Q: The target is a rhodanese domain-containing protein from Acidobacteriota, possibly just one domain of it: MSLIKSSTMCALLWITMVMTARSVLSQATSEAPKPPEFERITAEELKAKIARNEPVTILDVRSGDVYSRSDSKIRGAMFVRYRRLESRLAVPPLKDLPRSAEVVTYCSCPDEATSGRAAQVLLAAGFKRVRALKGGWLAWLDAGGQVEFKPRGQD

The starting binder is a nanobody: QVKLEESGGGLVQAGGSLRLSCAASGRTSSIILMGWFRQTPGKERELVAAINVGDGSPHYADSVKGRFTISRDNAKSTVYLQMNSLKPEDTAVYYCAALTRYSTRRYWGPGTQVTVSS

Folding the sequences together gives this model.
Amino acid sequence: MSLIKSSTMCALLWITMVMTARSVLSQATSEAPKPPEFERITAEELKAKIARNEPVTILDVRSGDVYSRSDSKIRGAMFVRYRRLESRLAVPPLKDLPRSAEVVTYCSCPDEATSGRAAQVLLAAGFKRVRALKGGWLAWLDAGGQVEFKPRGQD
Amino acid sequence: QVKLEESGGGLVQAGGSLRLSCAASGRTSSIILMGWFRQTPGKERELVAAINVGDGSPHYADSVKGRFTISRDNAKSTVYLQMNSLKPEDTAVYYCAALTRYSTRRYWGPGTQVTVSS
């Protein structure tokens, strides 16, 4: 008696949930999802965070040609080619980076085009605190931000 | 363009000290990073130490931390490498390097020999 009543209530709830899920899923598949919006960080703010020893992961997403032609990077930055970013998220060290970690992307682009796309890839992968460096590499230099020589073998 | 010139290399006994200087000339106001590399025959140049021109913050290779100190005289566009507690494995040609705001490649000095005898 109670098993039959319980099964009948579950079946009705299932039918209702399936009908609403199908409707929501149908609308989602009929329209392409918008890429996540990304925010920018200024060179001055990033400098201040580094000066306070706040943990921040800096991703250098300059193109392979631009990166290989440059002898320097933002101090502590990790090079990740934009074309390889999604696949690099599946392997260490980026796989192991907590999705709550603060991440800043930068490129040489004057309008943050490549670093903005990299930020969107990271946001879509579940990173919660991602910003593109406003004005990129040149803005960092103009602000007097810390740089380093690129390590050997990371061309 | 920037020109770099090292001085202060020489022969020193193990445990001794040596101070290298690198004077920059030319368009030195555009320099953002200066540093020291070293090279032994048959090996690639390796970073020893670097200093950011803006805030003077240093960086050291692990092999020299605690023994070497990089510093800069902002007024003279000169960097120094104080090398203490020298070991025979510190024997190398030491090269000054500089990066400018507008160049993608670093400038190099001609190098100065440091020889640490046991």

Where does it sit?

A: Its CDR3 loop meets target residues S68 to S72 and reaches L141 and D142. CDR1 and CDR2 cover target Q146 to F149, and the framework also touches F149. Every structure and binding outcome here is computed, not measured.

Q: The first mutant pairs I32H in CDR1 with R105Y in CDR3. What happens?

A: Predicted binding is greatly reduced. Binder I32 rests against target L141, while R105 touches target R69, hydrogen-bonds to the S68 backbone and forms a salt bridge with D71. The mutant has no reliable pose, and neither swap can be blamed alone.

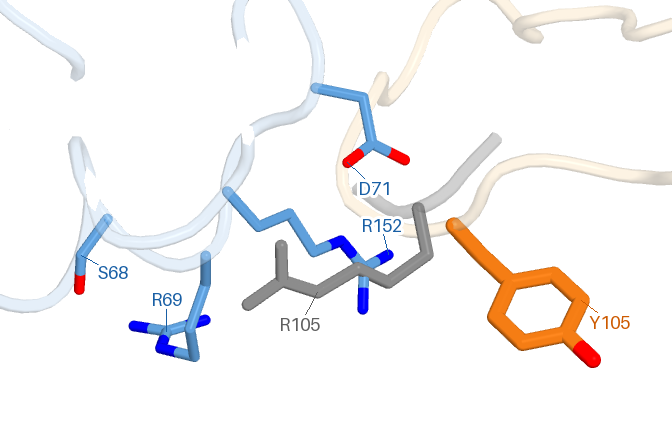
R105Y, with the old side chain gray, the new one orange and target S68, R69, D71 and R152 blue. The close-ups each come from a single predicted structure, whose polar contacts are dashed; a bond that most other predictions lack is treated as absent in the text.

Q: What about I32V alone?

A: It is expected to hurt. Valine is a carbon shorter and may reach target L141 less well, though its placement is uncertain.

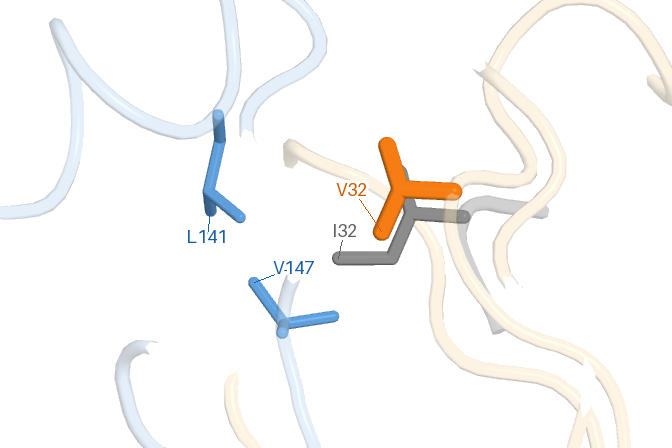
I32V beside target L141 and V147.

Q: And R106Y in CDR3?

A: Predicted binding is sharply reduced. The arginine lies against target D71 and F149, holding D71 through hydrogen bonds and a salt bridge. No dependable pose emerges with tyrosine, whose rigid ring may not fit.

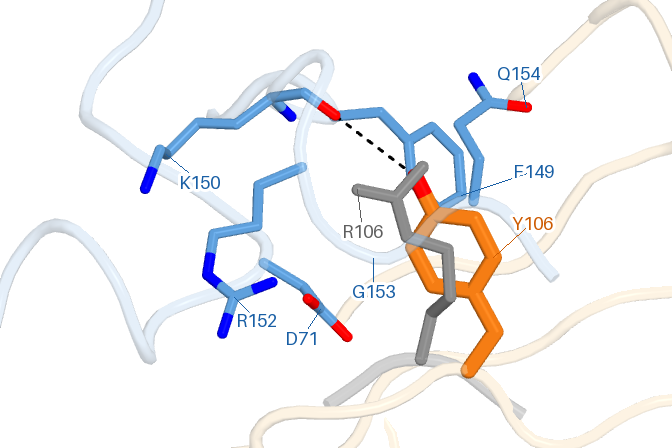
R106Y near target D71, F149 and K150.

Q: What does R106A do?

A: It improves predicted binding and becomes the current lead. Alanine gives up the salt bridge and the contact with target F149, but still touches D71 and bonds to it through the binder backbone. The charge seems dispensable, and a small residue may fit more easily.

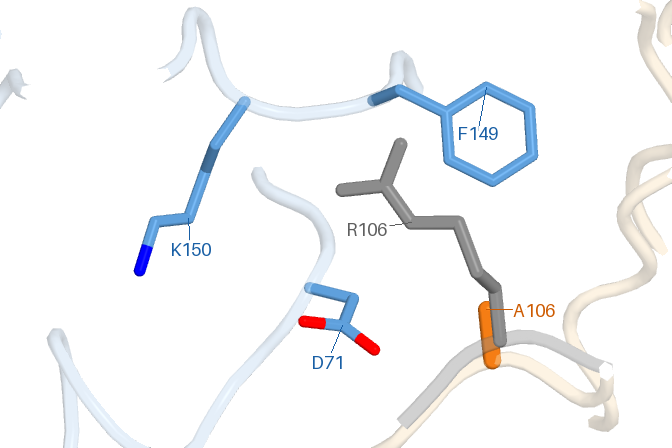
R106A with target D71, F149 and K150.

Q: How does R101K, also in CDR3, compare with that lead?

A: Predicted binding is essentially unchanged, so R101 stays. Arginine leans on target L141 and hydrogen-bonds to its backbone, whereas lysine only grazes it. Those contacts may contribute little.

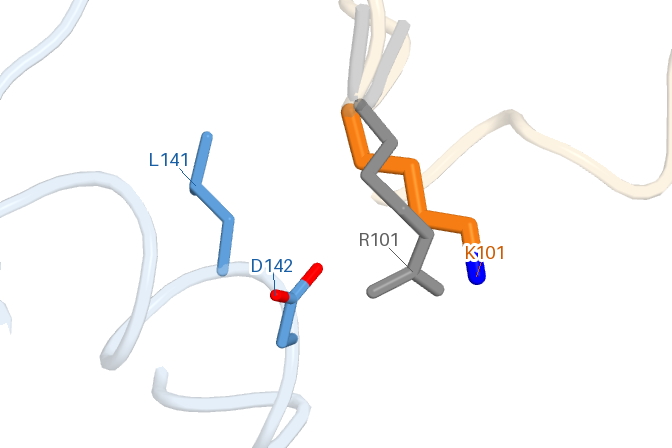
R101K beside target L141 and D142.

Q: And L99I in the same loop?

A: This swap is expected to help, and it is kept. Leucine contacts target S72, while isoleucine also reaches D71 and F149. Branching nearer the backbone may fill this space better, apparently outweighing the loss of hydrogen bonds from binder S57 to target R75 and binder R101 to target L141.

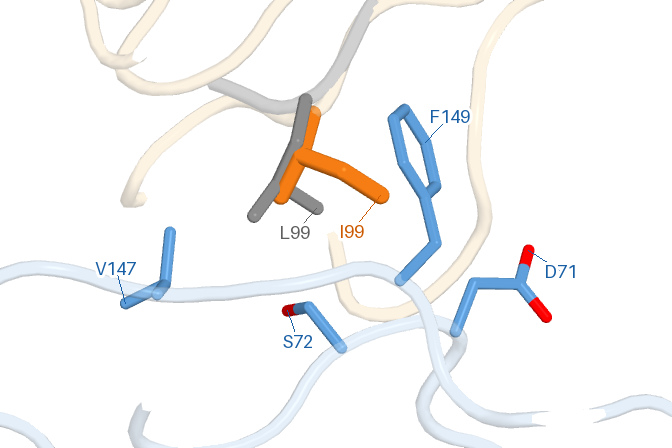
L99I among target D71, S72, V147 and F149.

Q: What if I99F is combined with the reversal A106R?

A: Predicted binding is much reduced. In the current lead, both positions touch target D71, and I99 also meets S72 and F149. Enlarging both may crowd that patch, but the mutant cannot be placed reliably.

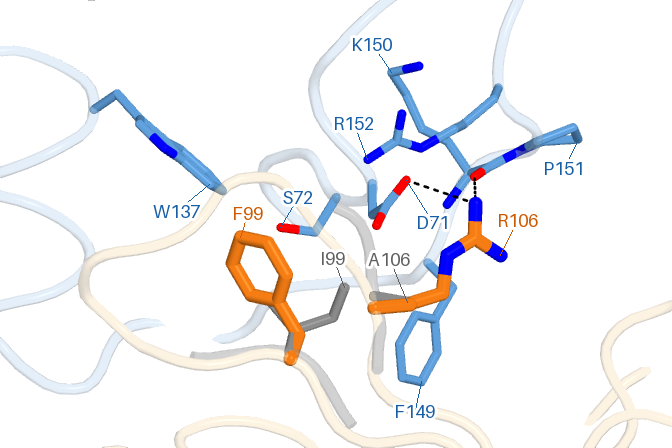
I99F and A106R near target D71, S72, W137 and F149.

Q: How about V53A with G54A in CDR2?

A: Together they improve predicted binding, and both join the current lead. Position 53 has no lasting target contact before or after, while A54 gains one with target G144. Its added methyl is a plausible reason, though the two effects cannot be separated.

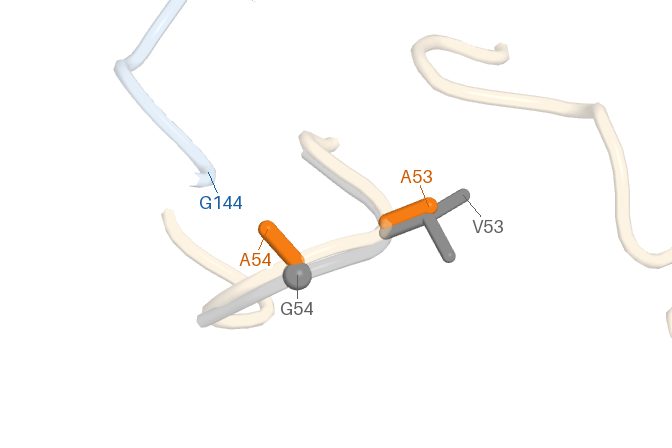
G54A and V53A with target G144.

Q: What does R105Y do by itself?

A: It is expected to hurt badly. Tyrosine still touches target R69 but loses the D71 salt bridge and the bonds to the S68 and R69 backbones. Elsewhere, contacts with target L141, G144 and V147 are lost as others form with W137 and D142, suggesting that this arginine helps position the whole binder.

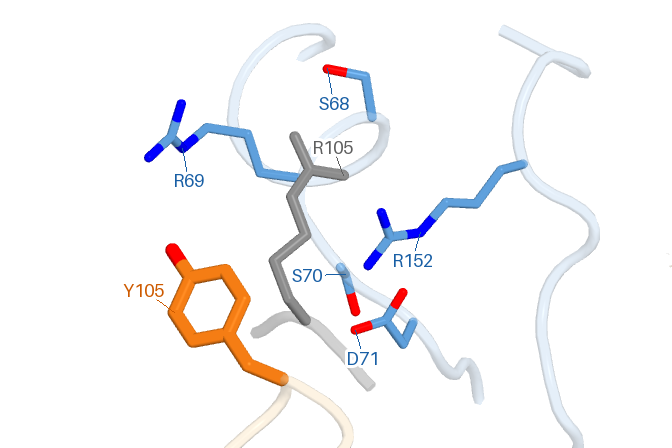
R105Y beside target S68, R69, S70 and D71.

Q: And A106G?

A: Predicted binding is strongly reduced. Glycine keeps the backbone bond to target D71 but no longer nestles against it. Binder T104 gains contact with target W137, while bonds to the R69 and V147 backbones and the G144 contact disappear. Alanine's methyl may both fill space and steady the loop.

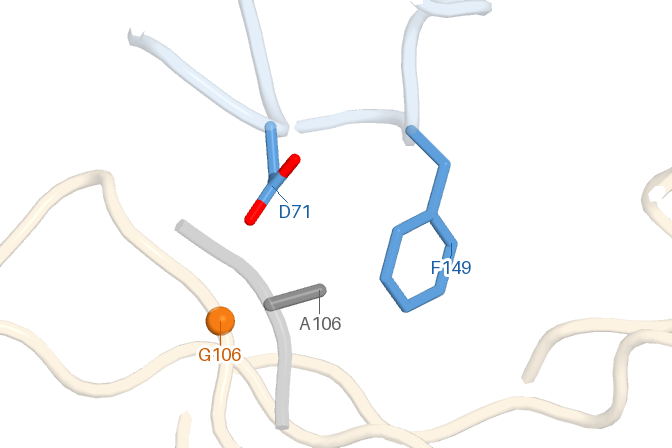
A106G with target D71 and F149.

Q: What comes of D55K in CDR2 plus T104P in CDR3?

A: Predicted binding is improved, making this the current lead. Proline trades threonine's bond to the target R69 backbone for contact with S70, keeps the backbone pairing with D71, and may stiffen the loop. K55 bonds to target Q146 through its backbone, where aspartate uses its side chain. Binder N52 and A54 also gain bonds to Q146, while S57 switches from Q146 to target R75. Either swap, or both, could be responsible.

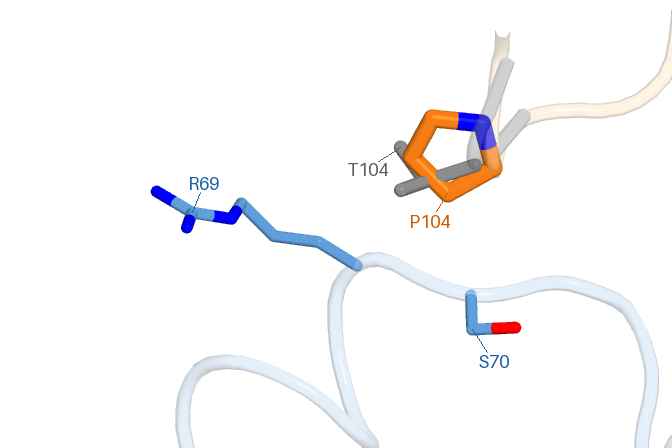
T104P beside target R69 and S70.

Q: What about G35K in CDR1?

A: The swap is expected to hurt severely. Glycine just brushes target F149, and lysine yields no trustworthy pose. A long, charged side chain probably fits poorly beside that ring.

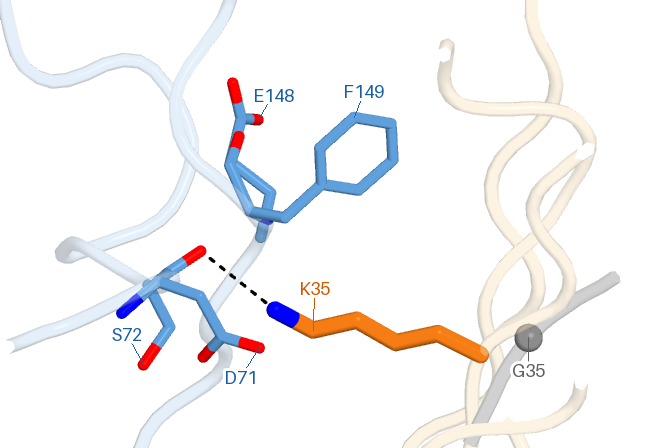
G35K near target D71, S72, E148 and F149.

Q: And G35I together with N52M in CDR2?

A: Predicted binding is greatly reduced, with no clear pose. Binder N52 lies against target Q146 and V147 and hydrogen-bonds to both, which methionine's side chain cannot reproduce. Isoleucine might also crowd target F149, which glycine scarcely reaches.

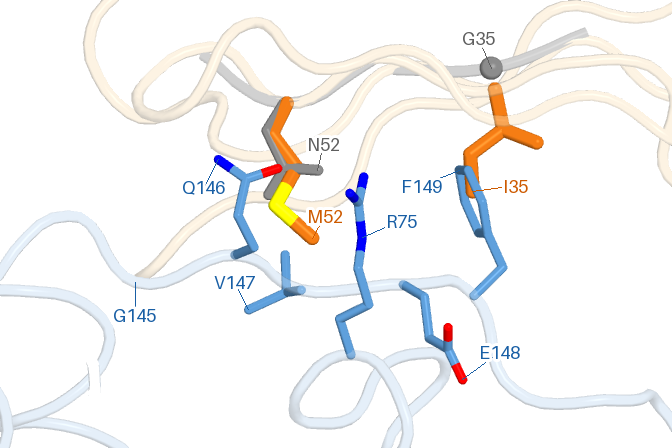
N52M and G35I laid onto the current lead's pose, near target Q146, V147 and F149.

Q: How does the reversal I99L fare with R105S?

A: The pair reduces predicted binding. Leucine here retains isoleucine's contacts with target D71, S72 and F149, but serine only skims R69 and D71, losing the salt bridge and the S68 bond. That points toward position 105, although the earlier preference for I99 suggests both could matter.

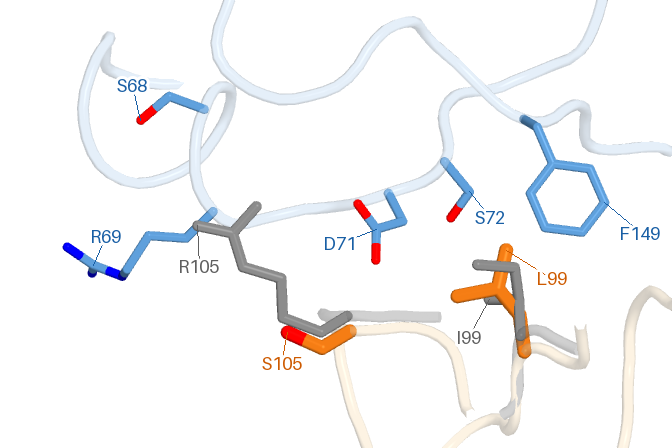
I99L and R105S with target S68, R69, D71, S72 and F149.

Q: What about G35A with R105N?

A: These are expected to hurt a great deal, and the pose is unresolved. Asparagine lacks the charge to pair with target D71, and even a methyl may be unwelcome near target F149, but neither effect is isolated.

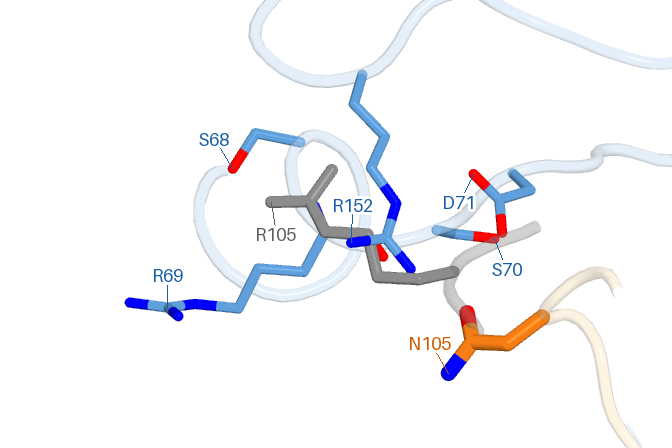
R105N near target S68, R69, S70 and D71.

Q: And L33R in CDR1?

A: Predicted binding is heavily reduced. Leucine lies across target V147, E148 and F149, while arginine gives no convincing pose. Despite the acidic E148, this stretch seems to prefer a nonpolar partner.

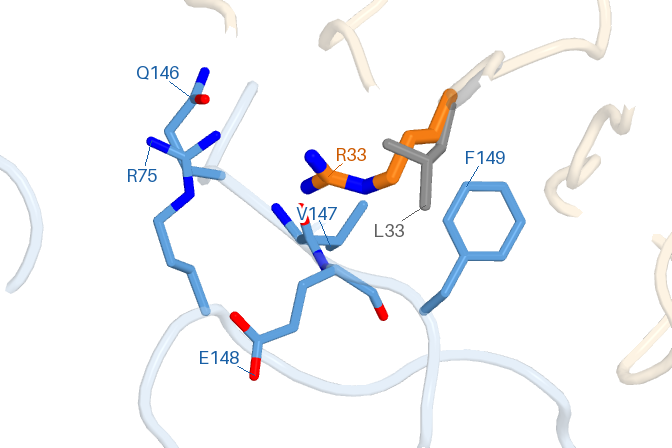
L33R laid onto the current lead's pose, beside target V147, E148 and F149.

Q: Which design comes out best overall?

A: The one carrying V53A, G54A, D55K, L99I, T104P and R106A. Its interface is modelled with confidence, and predicted binding is greatly improved over the start.

Its sequence is: QVKLEESGGGLVQAGGSLRLSCAASGRTSSIILMGWFRQTPGKERELVAAINAAKGSPHYADSVKGRFTISRDNAKSTVYLQMNSLKPEDTAVYYCAAITRYSPRAYWGPGTQVTVSS

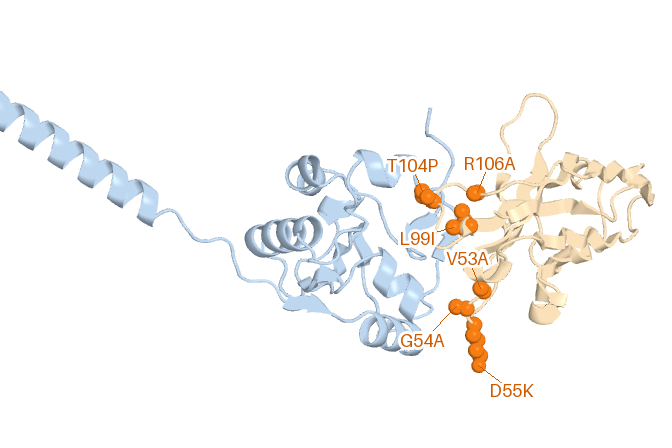
The whole final complex, with the target pale blue, the binder pale orange and side chains that differ from the start as orange spheres.

Q: So what does this target want from a binder?

A: Around target D71, the predictions favor a closely fitted CDR3: arginine at 105 for the salt bridge, isoleucine at 99, and alanine at 106 over either glycine or a large residue. Position 101 accepts arginine or lysine.

Around target F149, they favor a nonpolar surface made of binder L33, F37, L47, A50, A97 and I99, with glycine left at 35. Binder I32 covers target L141.

Along target G144 to V147, they favor the hydrogen bonding of binder N52 and the CDR2 backbone. A53 with A54, and K55 with P104, are supported only as pairs.

They argue against replacing binder R105, shortening I32, or putting a long, positively charged side chain at 33 or 35.